# Mutating a nanobody against an Enterobacteriaceae cytoplasmic protein

The target is a cytoplasmic protein from Enterobacteriaceae: MIMNFLKAYNDFKESLNGTDSYVVLERNMTLLINEDQRNAAIYFTIRRFAHTYVLLYADQAVTTEFADDVKYEMQQYLNITLQVVNNEYSPERSWVALNKIIIDYEHSKKIF

The starting nanobody, numbered sequentially, is our first reference: QLQLVESGGGLVQAGGSMRLSCAASGTIFADAMGWHRQAPGKQRELVARIFEERTVYDDSVKGRFTISRDNTKNTVYLQMNSLKVEDTAVYYCAAITYSPGPFATYKRYWGQGTQVTVSS

A model of the two together, with the target as the first chain:
């Protein structure tokens, strides 16, 4: 299957808030690592975040508020990544964007 | 591929403590491990789960139960303090394994369960 980031972005944005959506995102990031190798580090990072959410919260009932907060946070990382991909960032700008995603994730208190 | 063996259950008075252990054996490594419980007439529910340094607890056990894992022994533990009658249930060890790829899958493994009974 051929995948581009805009399709993966829209599929996640329009998906429900359950862990199945994060499994799909993870699979799409795996495809993109191979199909858009210049951005592989960001795809790997997003895949890691999705993987972590699935492992922690699979088979668990969470509140709608919590699930929405998780999706909002992931959506922000995808928004940054969309700009990197659409604007074809230089390696230096891509590195800055990746660091922002990682730092924001490390400072988040509500997901993982 | 993966077998889970629980130990440590039994009878304890309310307010007491108990520690459950679950050893995993087999040809694959469990990515996450945890504990579920099932009280009579109720659905099996998550109690706690651990993945690397991250943990999740059910609200009813936060502050009383602690999950930990020793990767060198492939064993997960549940320290249960300040036990309540409501904690009475069969406790099941659980593991999740991950197979990466474009068809990534998560497989679940369950132990046989160990009875925990908290008397007043």
């Amino acid at each position: 299957m051929i995948m581009n980031f805009l399709k993966a972005y829209n599929d996640f944005k329009e998906s429900l808030n359950g862990t199945d959506s994060y499994v799909v995102l993870e699979r799409n990031m795996t495809l993109l690592i191979n199909e858009d190798q210049r951005n592989a580090a960001i795809y790997f990072t997003i895949r890691r975040f999705a993987h972590t959410y699935v492992l922690l919260y699979a088979d668990q009932a969470v509140t709608t508020e919590f699930a929405d907060d998780v999706k909002y946070e992931m959506q922000q990382y995808l928004n940054i990544t969309l700009q990197v991909v659409n604007n074809e960032y230089s390696p230096e700008r891509s590195w800055v964007a990746l660091n922002k995603i990682i730092i924001d994730y490390e400072h988040s208190k509500k997901i993982f | 591929q993966l077998q889970l063996v629980e130990s440590g259950g039994g009878l304890v008075q309310a307010g007491g403590s108990m520690r459950l252990s679950c050893a995993a054996s087999g040809t694959i490594f469990a990515d996450a491990m945890g504990w579920h419980r099932q009280a009579p007439g109720k659905q099996r529910e998550l109690v706690a789960r651990i993945f690397e340094e991250r943990t999740v607890y059910d609200d009813s056990v936060k502050g009383r139960f602690t999950i930990s894992r020793d990767n060198t022994k492939n064993t997960v533990y549940l320290q249960m303090n300040s036990l309540k009658v409501e904690d009475t249930a069969v406790y099941y060890c659980a593991a999740i394994t991950y197979s990466p790829g474009p068809f990534a899958t998560y497989k679940r493994y369950w132990g046989q369960g160990t009875q925990v009974t908290v008397s007043s």

Every structure and effect on binding here comes from computation, not experiment.

## 1. Phe51 to Gln

Q: Does mutating Phe51 to Gln in the binder's CDR2 leave binding intact?

A: No, it severely impairs predicted binding. Phe51 lies against a target helix, touching Arg48, His51, Thr52 and Leu55. With Gln, the nanobody cannot be placed reliably. A smaller, polar side chain probably cannot replace the ring's broad surface, so Phe51 stays.

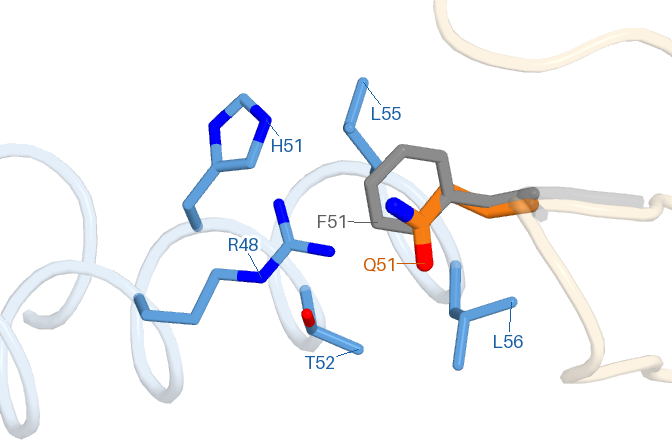
Phe51 to Gln, with the old side chain in gray, the new in orange, and target Arg48, His51, Thr52 and Leu55 in blue. In every panel, a dashed line is a polar contact in that particular model; the text counts only contacts that most of the models share.

## 2. Arg49 to Tyr and Arg54 to His

Q: What do Arg49 to Tyr and Arg54 to His, both in CDR2, mean for target engagement?

A: Much weaker engagement is predicted. In the reference, Arg49 hydrogen-bonds to the target backbone at Leu55, Leu56 and Ala58, while Arg54 reaches target Leu56, Tyr105 and Phe112. The variant has no dependable binding geometry and is dropped. Arginine suits the exposed carbonyls at a helix end, so losing Arg49 may matter, but neither mutation is tested alone.

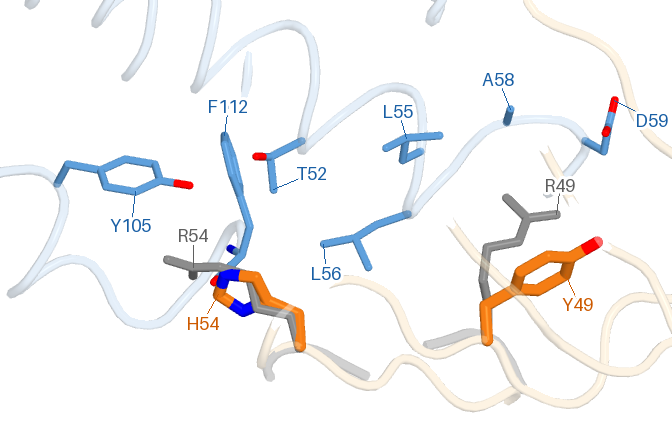
Arg49 to Tyr and Arg54 to His, overlaid on the reference pose near target Leu55, Leu56, Ala58 and Phe112.

## 3. Arg54 to Leu

Q: Is the Arg54 to Leu variant going to bind the target worse?

A: No, it is predicted to bind better, and becomes the reference. Leu54 keeps the contact with target Leu56 but gives up Tyr105 and Phe112, and binder Phe51 loses touch with target His51. Lost contacts alone do not explain a gain. Plausibly, a compact hydrocarbon suits the target leucine better than a flexible, charged arginine.

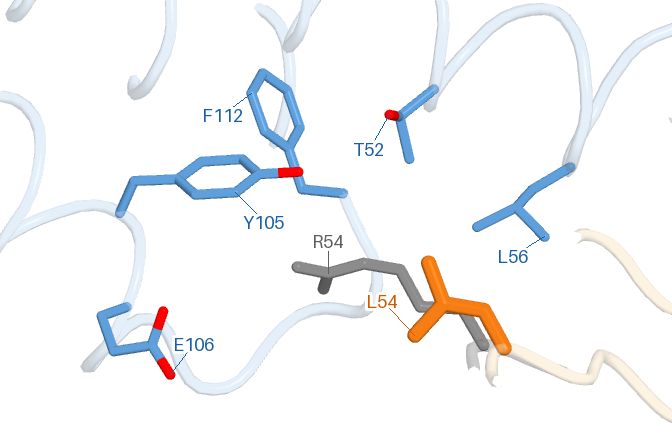
Arg54 to Leu beside target Leu56, Tyr105 and Phe112.

## 4. Leu54 to Arg and Tyr98 to Phe

Q: Does the variant with Leu54 to Arg and, in CDR3, Tyr98 to Phe hold the target more tightly?

A: Seemingly not; its modelled grip loosens, and the reference stands. The restored Arg54 touches only target Leu56. Phe98 still rests against target Glu26 and His51, but lacks the hydroxyl that hydrogen-bonds to Glu26. Variant 3 suggests that Arg54 explains some of the loss, leaving the hydroxyl's value uncertain.

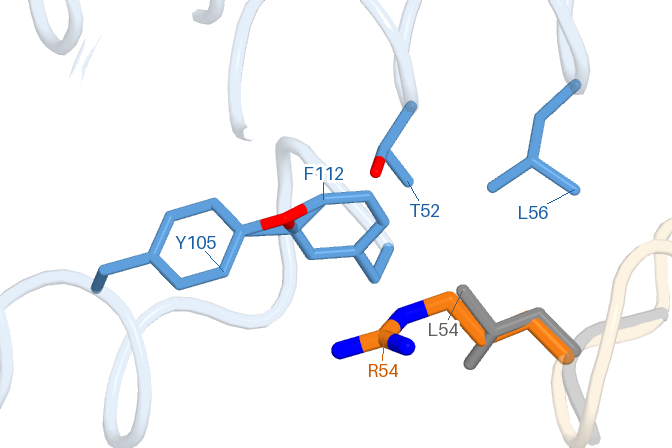
Leu54 to Arg near target Thr52, Leu56, Tyr105 and Phe112.

## 5. Thr97 to Val and Arg108 to Thr

Q: Do Thr97 to Val and Arg108 to Thr in CDR3 leave binding intact?

A: Yes, and predicted binding improves, so both join the reference. Position 108 trades a salt bridge with target Asp59 for a hydrogen bond, and the binder's framework Trp110 now meets Asp59 too. The shorter threonine may let this target loop settle closer. Neither residue at 97 makes lasting target contact, though valine could help internally, so the credit cannot be divided.

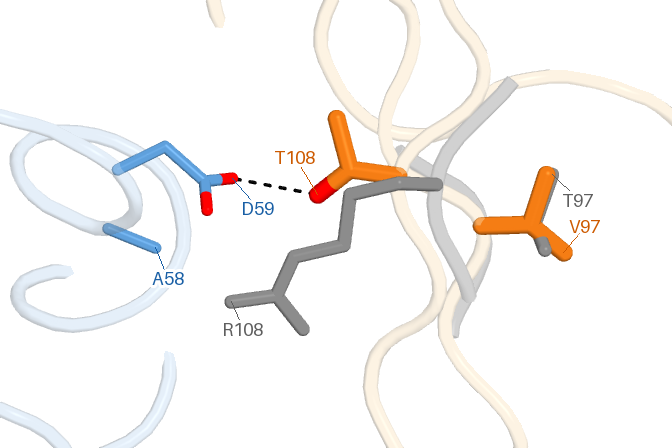
Arg108 to Thr and Thr97 to Val, shown with target Ala58 and Asp59.

## 6. Pro100 to Ser

Q: What is the consequence of Pro100 to Ser in CDR3 for target engagement?

A: Essentially no change is predicted. Proline has no consistent target contact, whereas serine hydrogen-bonds to target Glu26. Binder Tyr98 and Ala104 also gain contacts, but Tyr106 loses its hydrogen bonds to target Glu26 and His51. The gains and losses may cancel, and Pro100 stays.

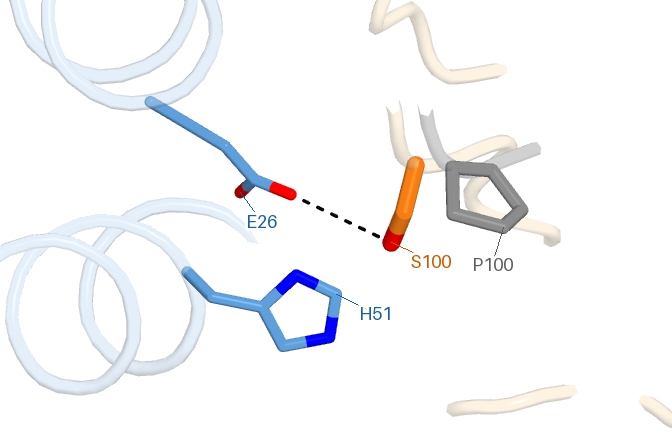
Pro100 to Ser near target Glu26 and His51.

## 7. Phe51 to His and Val56 to Phe

Q: Will the variant combining Phe51 to His and Val56 to Phe in CDR2 bind worse?

A: Yes, far worse by prediction, and it is set aside. His51 keeps target Leu55 but loses Arg48 and Thr52. Phe56 keeps target Tyr57 but swaps Leu56 for Gln60, and binder His36, Thr108 and Trp110 lose contacts with target Asp59. A smaller, polar ring at 51, extra bulk at 56, or both could be responsible.

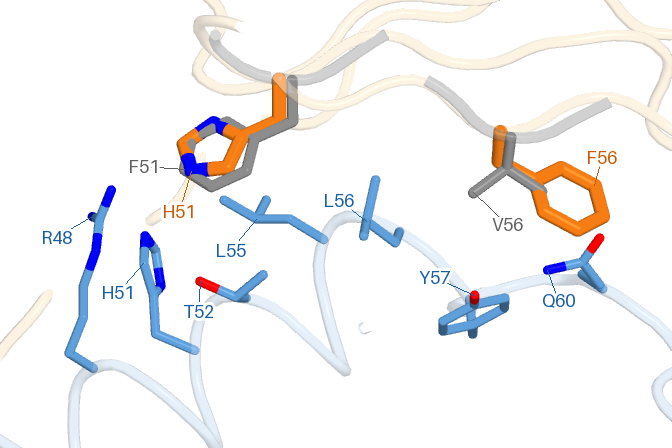
Phe51 to His and Val56 to Phe, with target Arg48, Leu55, Leu56, Tyr57 and Gln60.

## 8. Arg49 to Leu and Tyr106 to Leu

Q: Do Arg49 to Leu in CDR2 and Tyr106 to Leu in CDR3 give a tighter hold?

A: Apparently not; the computed grip weakens, and neither is kept. In the reference, Tyr106 nestles among target Val23, Val54 and Leu55 and hydrogen-bonds to Glu26 and His51. Leucine side chains cannot make those bonds, or Arg49's. The variant docks differently, with Leu49 on target Trp95 and Leu106 by target Tyr89, Arg93, Val96 and Ala97. One or both original residues likely anchor the usual pose.

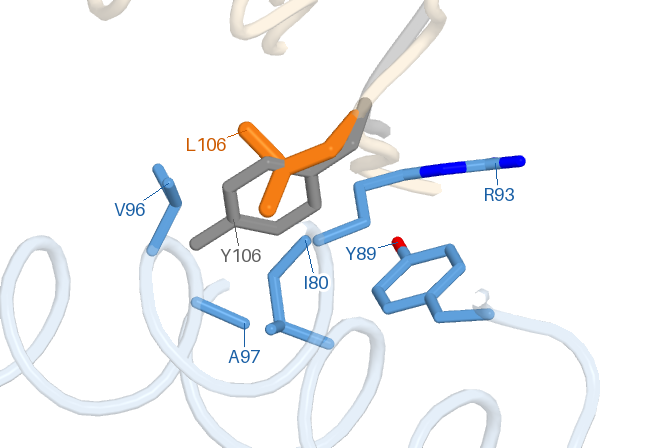
Tyr106 to Leu, with the old binder overlaid on the new pose near target Tyr89, Arg93, Val96 and Ala97.

## 9. Ala104 to Ser

Q: Does binding survive Ala104 to Ser in CDR3?

A: Yes, and it is predicted to improve, making this the reference. The backbone hydrogen bond to target Arg27 remains, and the new hydroxyl bonds to target Glu26, which binder Tyr106 releases. A small donor on an already anchored backbone may be especially well placed for that carboxylate.

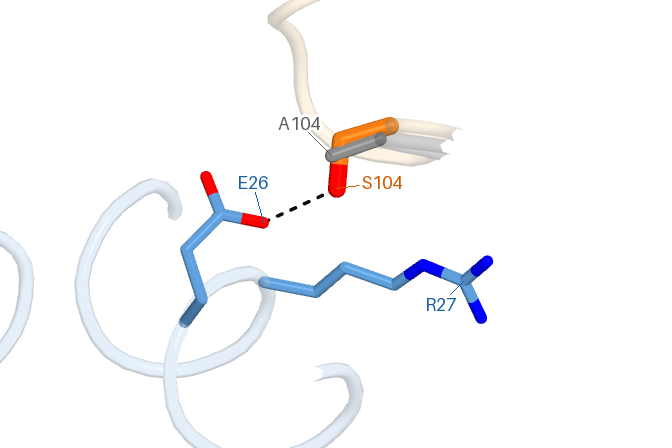
Ala104 to Ser beside target Glu26 and Arg27.

## 10. Leu54 to Tyr and Ser104 to Arg

Q: How should Leu54 to Tyr together with Ser104 to Arg affect engagement?

A: Expect much weaker engagement, so the reference holds. Tyr54 adds contacts with target Thr52 and Phe112. Arg104 forms a salt bridge with target Glu26 but also approaches the positive Arg47. Meanwhile, binder Tyr98 loses Glu26 as Tyr106 regains it, and Pro102 leaves target Leu31. Crowding and repulsion at 104 may outweigh the salt bridge, though Tyr54 could contribute.

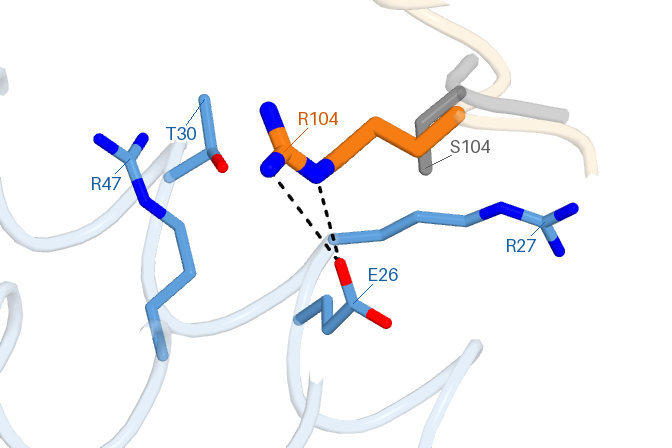
Ser104 to Arg among target Glu26, Arg27, Thr30 and Arg47.

## 11. Glu52 to Arg

Q: Is the Glu52 to Arg variant, mutated in CDR2, going to bind worse?

A: Yes, predicted binding is worse, and Glu52 stays. Its salt bridge with target Arg48 gives way to neighboring positive charges, the likeliest cause. Binder Phe51 also loses Arg48, while in CDR3 Pro102 loses target Leu31 and Ser104 cedes target Glu26 to Tyr106.

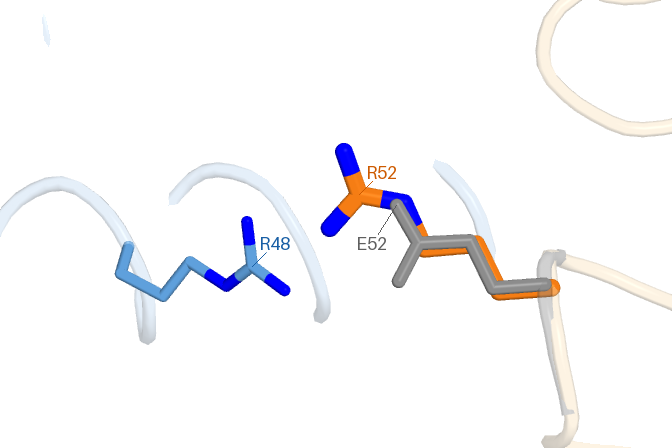
Glu52 to Arg beside target Arg48.

## 12. Phe51 to Trp and Phe103 to Arg

Q: Does the variant with Phe51 to Trp and, in CDR3, Phe103 to Arg hold on more tightly?

A: Seemingly not; its modelled grip stays similar, and neither mutation is adopted. Trp51 covers target Arg48, Thr52 and Leu55 as Phe does, and adds His51. Either residue at 103 only grazes target Arg27. Alongside the Gln and His variants, this suggests that position 51 needs a large, mostly nonpolar ring.

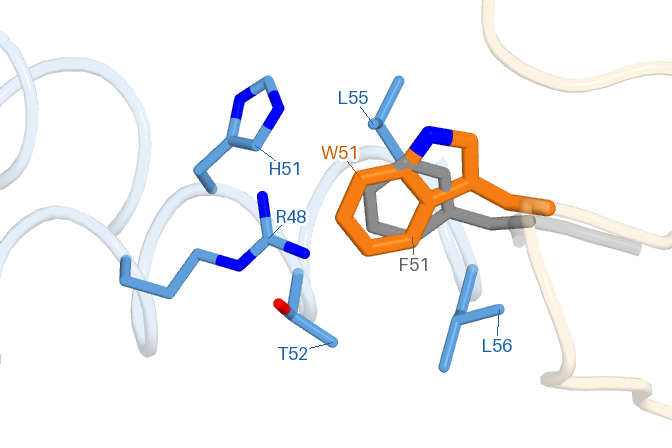
Phe51 to Trp against target Arg48, His51, Thr52 and Leu55.

## 13. Gly101 to Leu

Q: Does Gly101 to Leu in CDR3 leave binding intact?

A: No, it impairs predicted binding and is discarded. Gly101 only brushes target Arg27 and Thr30, and leucine finds no stable partner. Binder Phe103, Ser104 and Tyr106 gain contacts around target Glu26 and Arg27, but Pro102 loses target Leu31 and Trp110 loses target Asp59. Glycine may permit a loop shape that leucine disfavors.

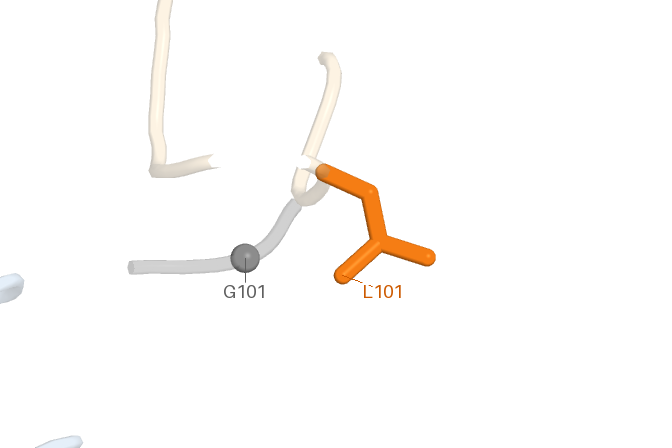
Gly101 to Leu, with the old binder overlaid on the new pose.

## 14. Asp31 to Leu and Phe51 to Lys

Q: What happens to engagement with Asp31 to Leu in CDR1 plus Phe51 to Lys?

A: It is predicted to weaken greatly. Both original residues touch target Leu55, and the variant finds no convincing placement, so it goes no further. Replacing the ring with a charged chain is a likely cause given variant 1, but the effect of Leu31 is not isolated.

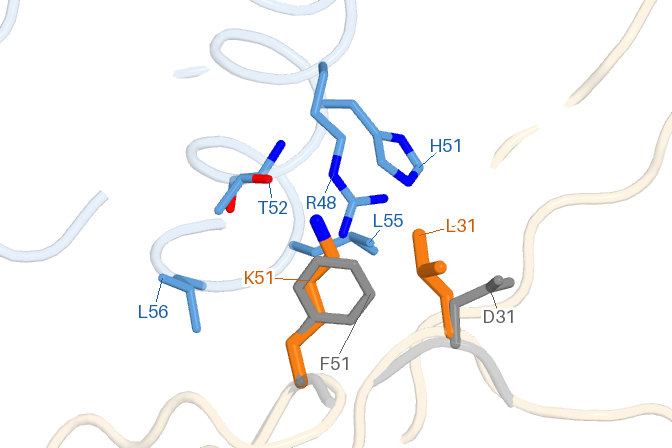
Phe51 to Lys and Asp31 to Leu, overlaid on the reference pose near target Arg48, Thr52 and Leu55.

## 15. Phe103 to Gln

Q: Will the Phe103 to Gln variant bind the target worse?

A: No, it is expected to bind about equally. Like Phe, Gln only skims target Arg27, so the ring appears to contribute little. Binder Tyr106 regains its hydrogen bond to target Glu26 without evident benefit, and the reference is unchanged.

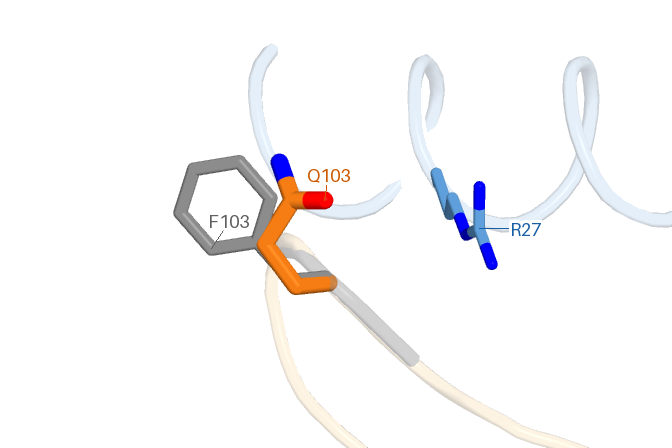
Phe103 to Gln near target Arg27.

## 16. Phe103 to Met

Q: Does the Phe103 to Met variant hold the target more tightly?

A: Apparently not; its computed grip is similar, and Phe103 stays. Met makes the same glancing contact with target Arg27, and binder Tyr106 again bonds to target Glu26. Polar and nonpolar residues fare alike here, as one would expect at an interface's edge.

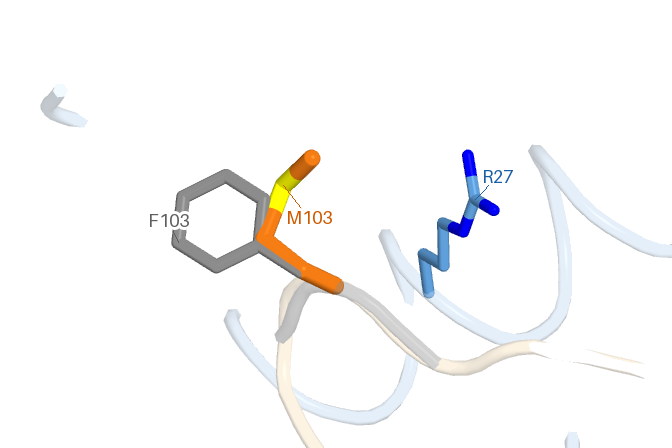
Phe103 to Met near target Arg27.

## 17. Val56 to Ile

Q: Does Val56 to Ile in CDR2 preserve binding?

A: Yes, predicted binding is essentially untouched. Both branched side chains sit against target Leu56 and Tyr57. The extra carbon seems to fit without reaching anything new, so the reference keeps Val56.

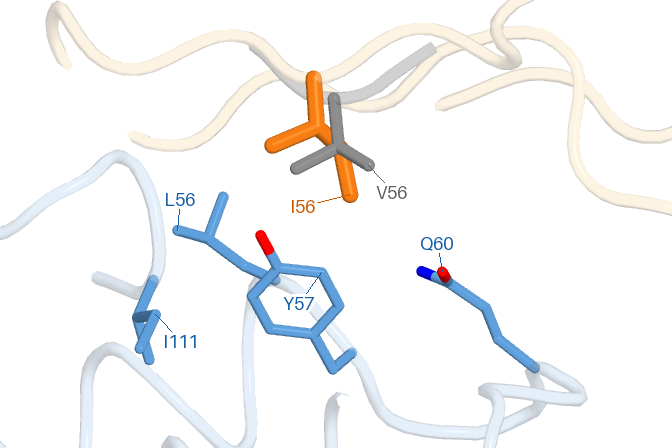
Val56 to Ile beside target Leu56, Tyr57, Gln60 and Ile111.

## 18. Thr55 to Trp

Q: What does Thr55 to Trp in CDR2 do to target engagement?

A: No real change is predicted, and Thr55 stays. Either residue makes only marginal contact with target Ile111. The side chain probably points away from the interface, where added bulk buys nothing.

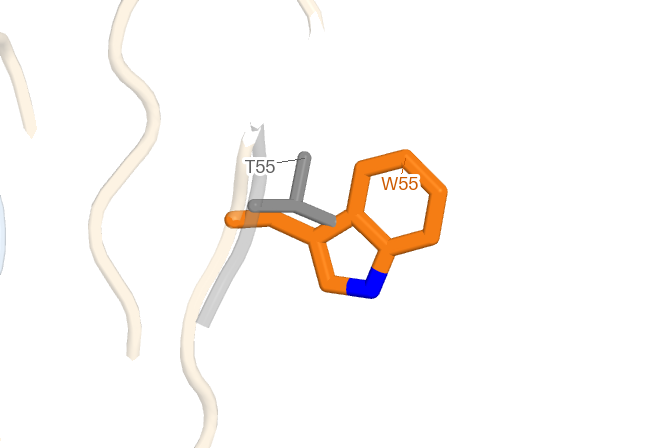
Thr55 to Trp on the binder.

## What the target wants from a binder

Variant 9 is the best design, with far better predicted binding than the start and a confidently modelled interface. It carries Arg54 to Leu, Thr97 to Val, Ala104 to Ser and Arg108 to Thr.

Its sequence is: QLQLVESGGGLVQAGGSMRLSCAASGTIFADAMGWHRQAPGKQRELVARIFEELTVYDDSVKGRFTISRDNTKNTVYLQMNSLKVEDTAVYYCAAIVYSPGPFSTYKTYWGQGTQVTVSS

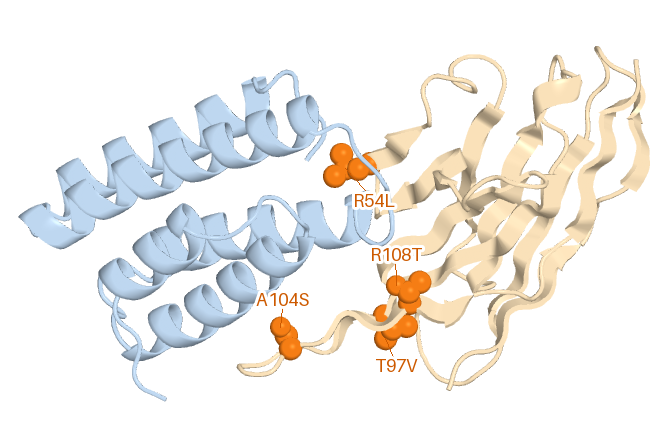
The final complex, with the target in pale blue, the binder in pale orange and the mutated side chains as orange spheres.

Along the target helix from Arg48 to Tyr57, the predictions favor nonpolar cover: Phe or Trp at binder position 51, Leu at 54, and Val or Ile at 56. Beside these, they favor a negative charge at 52, facing target Arg48. Binder Arg49, bonded to the backbone at the helix end, and the rings of Tyr98 and Tyr106 also look worth keeping, although each is mutated only in combination.

In CDR3, the predictions favor small hydroxyl groups facing the target's acids: Ser104 at Glu26, and Thr108, tested only with Val97, at Asp59. They also favor Gly101, perhaps because it helps Pro102 reach target Leu31. Binder positions 55, 100 and 103 tolerate the substitutions tried but gain nothing.

The predictions argue against a smaller polar or charged residue at 51, a positive charge at 52, bulk at 101 and, less certainly, large side chains at 54, 56 and 104.